# Minibinder variants against ribonuclease P protein

The target is the ribonuclease P protein component from the Parcubacteria group.

Target sequence: MLAKKYRLPVHKIFKIRGRTSGNNYFSVKITGNTLGFNRFGAVIGAKVSKKAVVRNKLRRLIFNTVRQNYKNMESPSGLDVLIIMKPAAVNLSEQEIKNLIIGALQRYVQ

Starting binder: RSLVELFEEAAEREDLAFMKKTYKELRRRAGVSSAEYYETVEIDPAATMEDLTGLFAELYEKYFAQ

All structures and changes in binding described here are predictions, not measurements.

## Helices 4 and 1 of the binder

The E50D mutation is predicted to spare affinity for the target. In helix 4, the shorter acid keeps the salt bridge to target R7 but leaves target R59, and the pose shifts. The starting binder remains the working design.

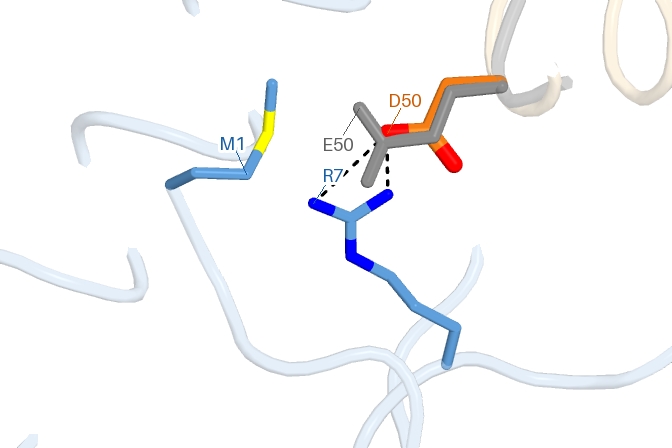
E50D near target M1 and R7, with the old binder overlaid on the new pose (old side chain gray, new orange, target blue). These views use one predicted model apiece and draw its polar contacts as dashes; some don't hold up in repeat predictions, and the text doesn't count them.

G54S on the target: probable improvement. This helix 4 glycine only grazes target V43. Serine packs against target V43 and I44 and hydrogen-bonds to R59 and the backbone of A42 and I44, so its small hydroxyl appears to satisfy unused polar partners. It joins the working design.

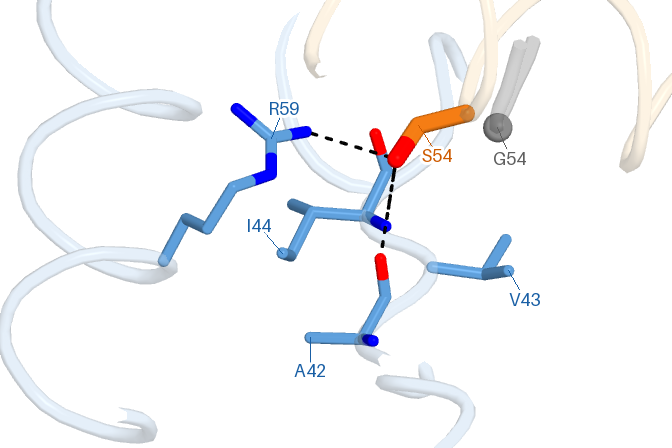
G54S with target A42, V43, I44 and R59.

The E8A/E61F variant gains predicted affinity, and both mutations are kept. In helix 1, A8 retains target H11 but releases F14. In helix 4, position 61 trades a salt bridge with target K29 for packing on I13, L82 and I84. Covering this hydrophobic patch plausibly helps, although neither mutation is tested alone.

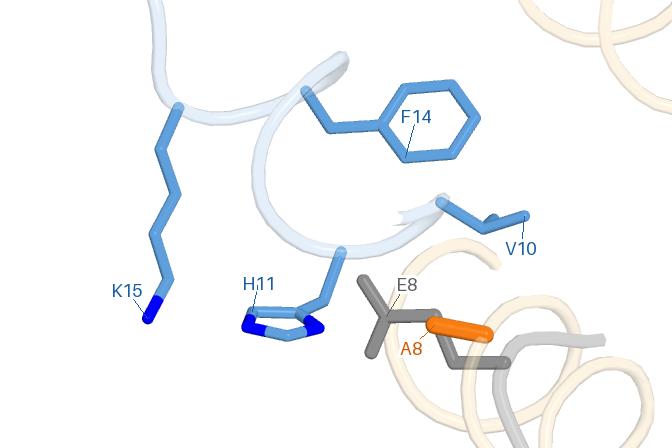
E8A with target V10, H11, F14 and K15.

The D51A variant should bind less tightly than the working design and is dropped. Alanine removes helix 4's salt bridges to target R55 and R59, probably leaving these arginines without a counter-charge.

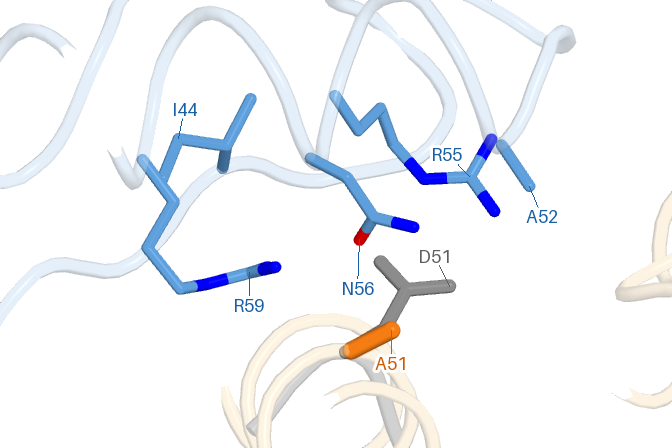
D51A with target I44, A52, R55, N56 and R59.

## Helix 3 and its surroundings

The T40L/E50D pair boosts predicted affinity and is carried forward. In helix 3, a hydrogen bond to target K50 gives way to leucine packing on target A46 and K50, while binder E36 gains a salt bridge to K50. D50 stays against target R59 but loses R7. E50D alone was neutral earlier, which points to leucine without isolating it.

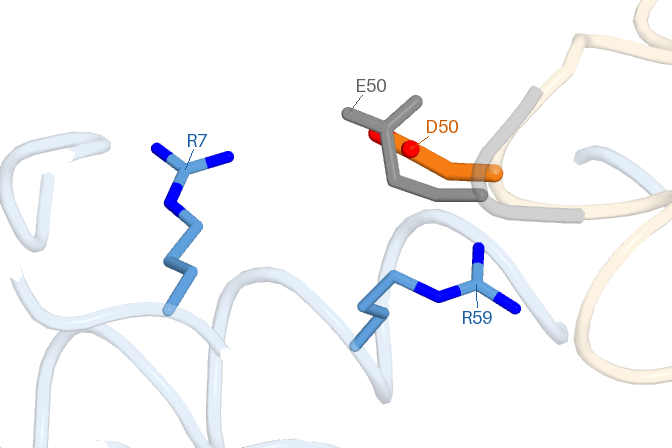
E50D with target R7 and R59.

V32L on the target: probable impairment, so valine stays. Neither residue makes a lasting target contact from this loop. Binder L40 loses its packing on the target, suggesting an indirect effect.

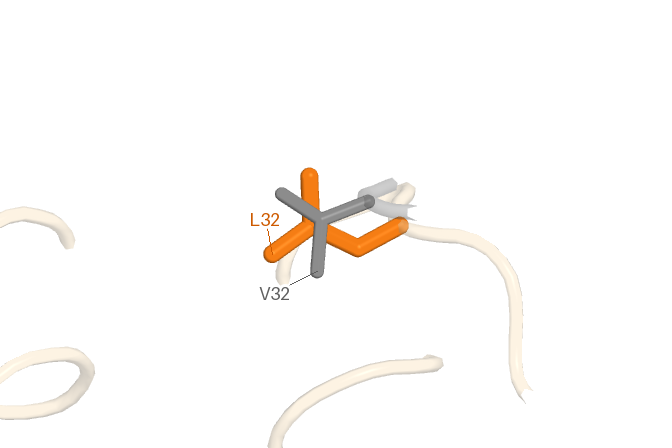
V32L, with no target residue near enough to draw.

## The hydrophobic face around target F14

The A57M/F61L variant loses much of its predicted affinity and is discarded. In helix 4, methionine touches target F14 and V43 as alanine does, but L61 lets go of I13, L82 and I84. Leucine may be too short for that patch, or methionine may crowd the helix away.

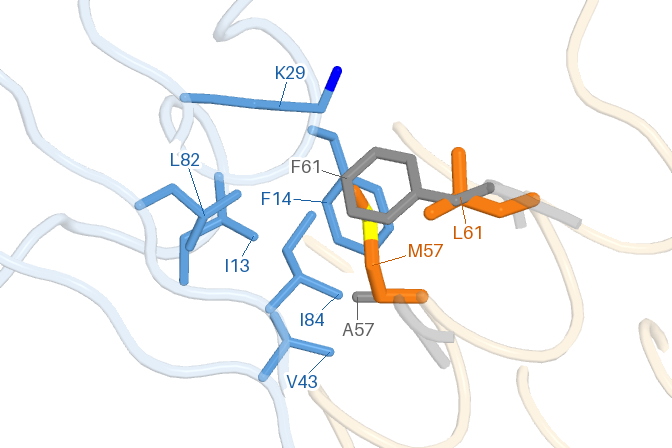
A57M/F61L with target I13, F14, K29, V43, L82 and I84.

The A57G variant should bind less tightly than the working design, which keeps alanine. Glycine scarcely reaches target F14 and V43, and the pose shifts. The methyl group probably fills a small hydrophobic space, and glycine also tends to destabilize helices.

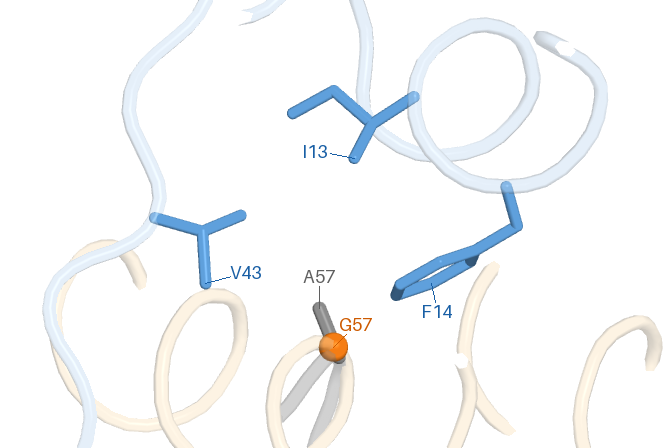
A57G with target I13, F14 and V43.

## The interface margins

The E12I mutation is predicted to compromise affinity and is left out. Neither side chain holds a target contact from this helix 1 position. Binder L40 loses target A46, but the local contacts offer no explanation.

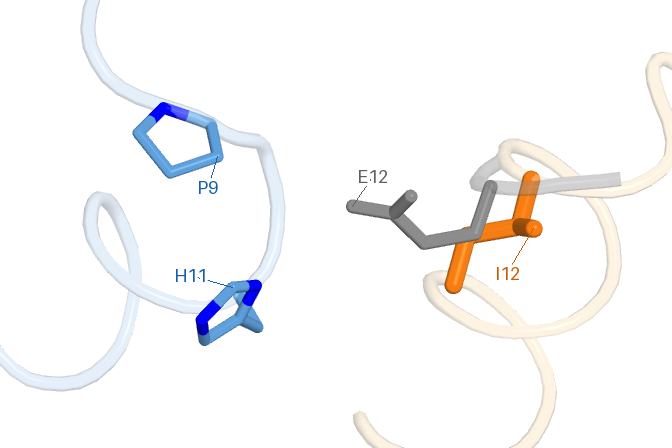
E12I near target P9 and H11.

M49E on the target: probable wash, and the working design is unchanged. This helix 4 position makes no persistent target contact with either residue, so the added charge apparently finds no partner.

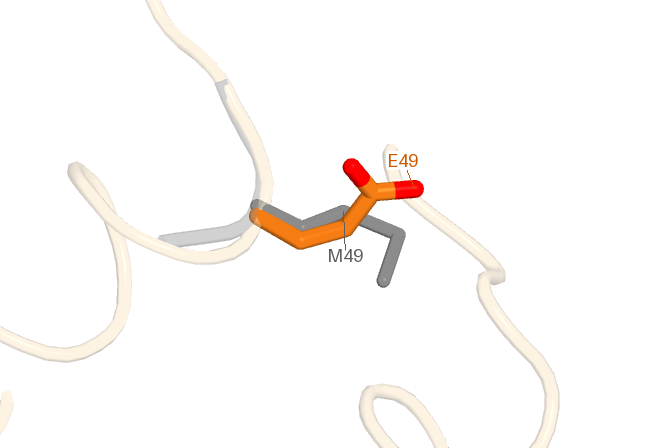
M49E, with no target residue within drawing range.

The L40V/T53S variant loses predicted affinity heavily and is set aside. V40 gives up target A46 and K50 and only brushes A52, while S53 in helix 4 nearly loses target V10. Each mutation removes a carbon from a packing side chain, and either could be responsible.

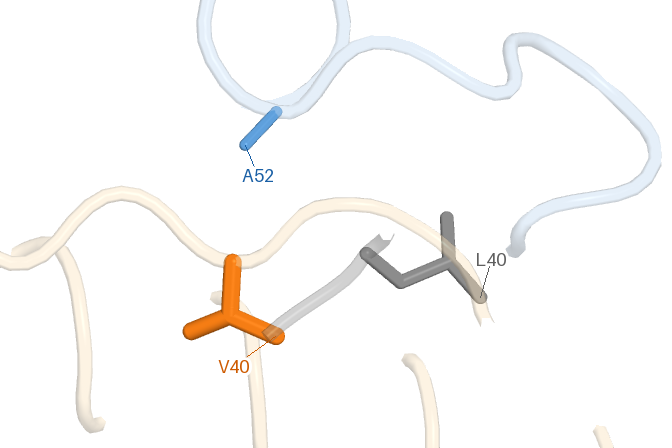
L40V near target A52, with the old binder overlaid on the new pose.

## Around target A52, R55 and R59

The D51E variant should bind more weakly than the working design and is not kept. Glutamate preserves the salt bridges to target R55 and R59 and adds packing on R55 and N56, yet binder L40 and D44 lose contacts. Together with D51A, this suggests that both charge and length matter.

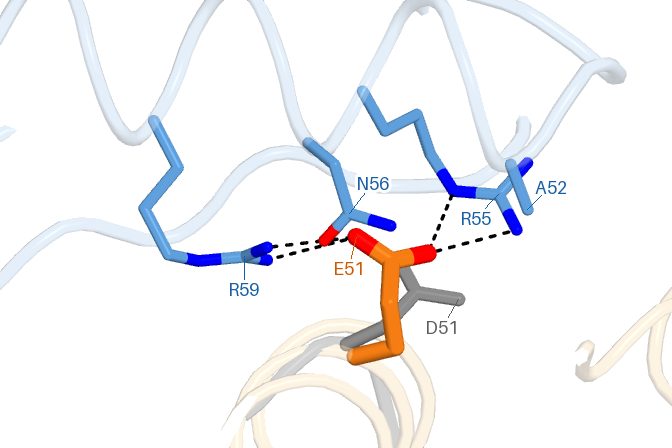
D51E with target A52, R55, N56 and R59.

The A47V mutation boosts predicted affinity and enters the working design. Both residues merely skim target A52 from the loop before helix 4, so the contacts do not account for the gain.

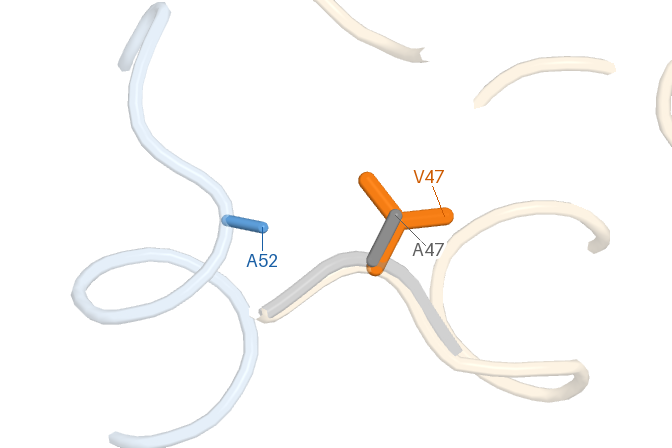
A47V beside target A52.

F7I/D44Y on the target: probable severe impairment, and neither is retained. In helix 1, I7 keeps target F14 but loses V10. In the loop, Y44 forfeits aspartate's packing on target A52 and its hydrogen bond to that backbone. Binder A46 also leaves target A52 and V53, suggesting a displaced loop, though the two mutations' effects cannot be separated.

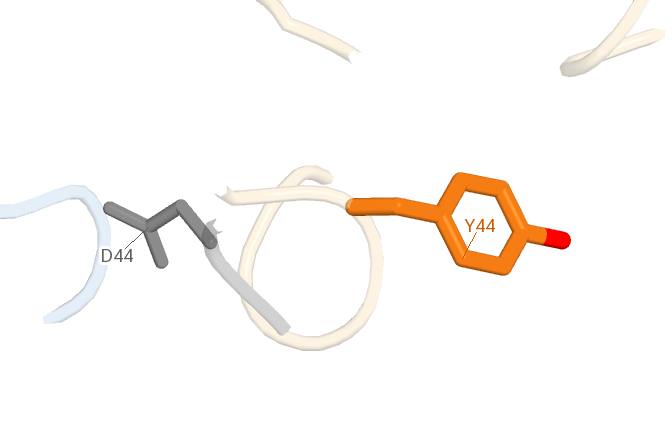
D44Y, with the old binder overlaid on the new pose and no target residue close enough to draw.

The E12Y/D51Y variant suffers a large predicted loss of affinity and is abandoned. Beforehand, E12 grazes target H11, while D51 packs on target A52 and pairs with R55 and R59. The variant cannot be placed reliably on the target, so its contacts are unknown. Replacing the short acid with a bulky ring is a plausible cause, but E12Y may contribute.

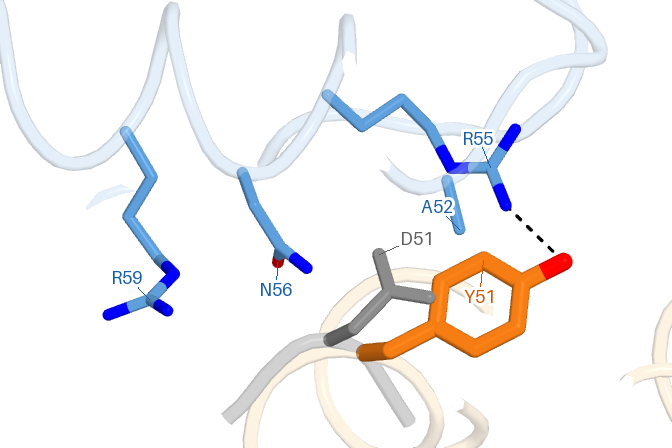
D51Y with target A52, R55, N56 and R59.

The D44N/L55F variant should bind less tightly than the working design and goes no further. In helix 4, F55 covers the same target G45, A46 and R55 as leucine. N44 loses its hold on target A52, and binder A46 detaches too. The loop may need aspartate's charge, although the larger F55 could also disturb it.

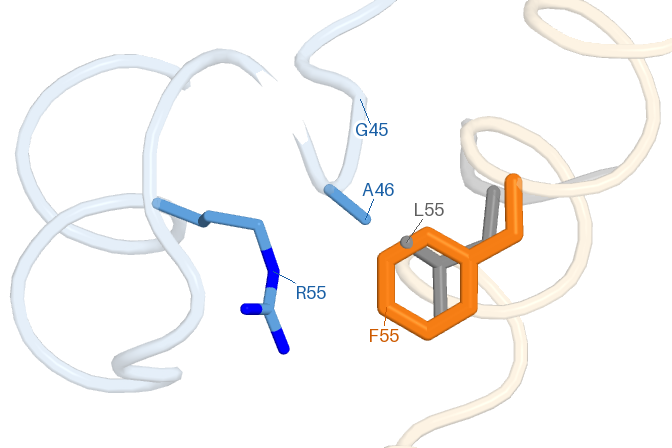
L55F with target G45, A46 and R55.

The F7Y/D50E pair is predicted to spare affinity and is not adopted. Tyrosine packs on target V10 and F14 as phenylalanine does. E50 stays on target R59 and restores the R7 salt bridge, while binder F61 loses target I13. Either acid again seems acceptable at position 50.

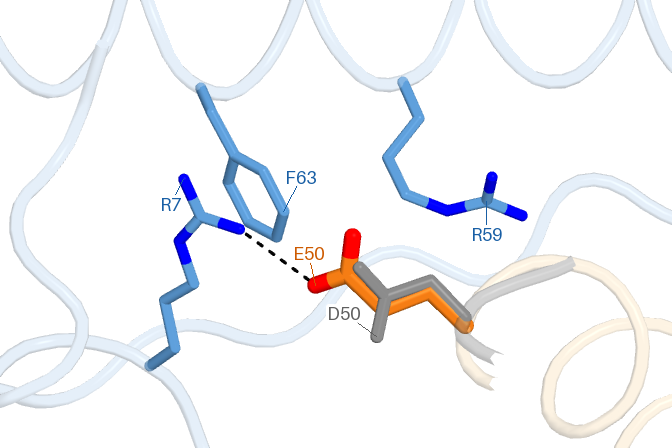
D50E with target R7, R59 and F63.

D44E on the target: probable severe impairment, so aspartate stays. Glutamate keeps the packing and backbone hydrogen bond at target A52, but binder A46 loses target A52 and V53, and binder D51 loses A52. The extra methylene probably pushes the neighboring residues out of place.

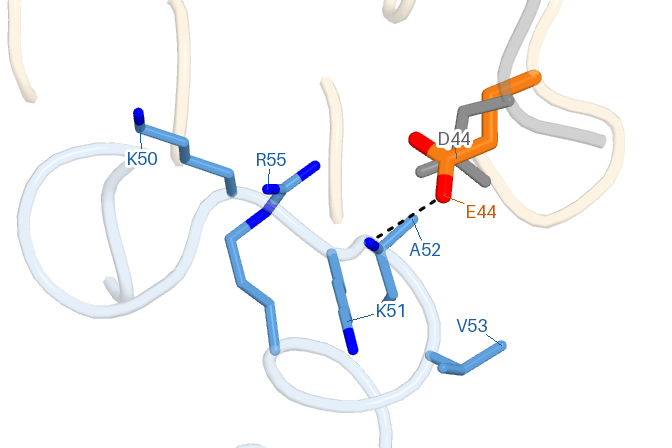
D44E with target K50, K51, A52, V53 and R55.

## The interface as a whole

The best design carries E8A/T40L/A47V/E50D/G54S/E61F. It has a confidently modelled interface and is predicted to bind far better than the starting binder.

Final binder: RSLVELFAEAAEREDLAFMKKTYKELRRRAGVSSAEYYELVEIDPAVTMDDLTSLFAELYFKYFAQ

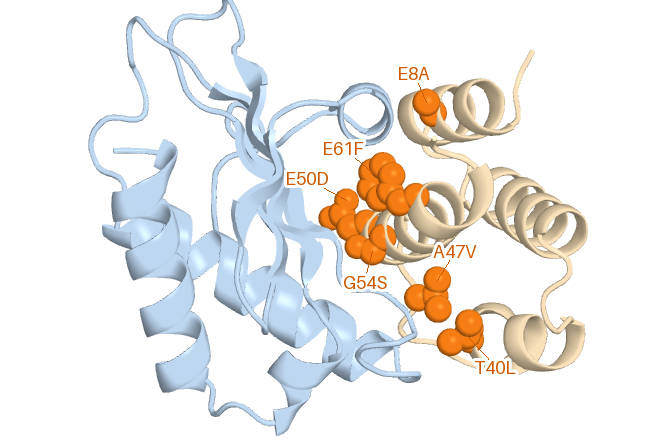
The final complex, with the target pale blue, the binder pale orange and side chains that differ from the start as orange spheres.

The predictions favor short polar side chains at precise positions: serine at binder 54 for the backbone of target A42 and I44, aspartate at 51 for target R55 and R59, and aspartate at 44 for the backbone of target A52. Position 50 accepts either acid.

Around these, they favor close hydrophobic packing: phenylalanine at binder 61 on target I13, L82 and I84, alanine at 57 on F14 and V43, an aromatic ring at 7 on V10 and F14, and leucine at 40 on target A46 and K50. Binder T53 and L55 add packing, and valine is preferred at 47 for reasons that remain unclear. The support for positions 7, 40, 53, 55 and 61 comes only from paired mutations.

The predictions disfavor lengthening or neutralizing the aspartates at binder 44 and 51, trimming side chains that pack on the target, and introducing leucine at 32 or isoleucine at 12, where neither finds a target partner.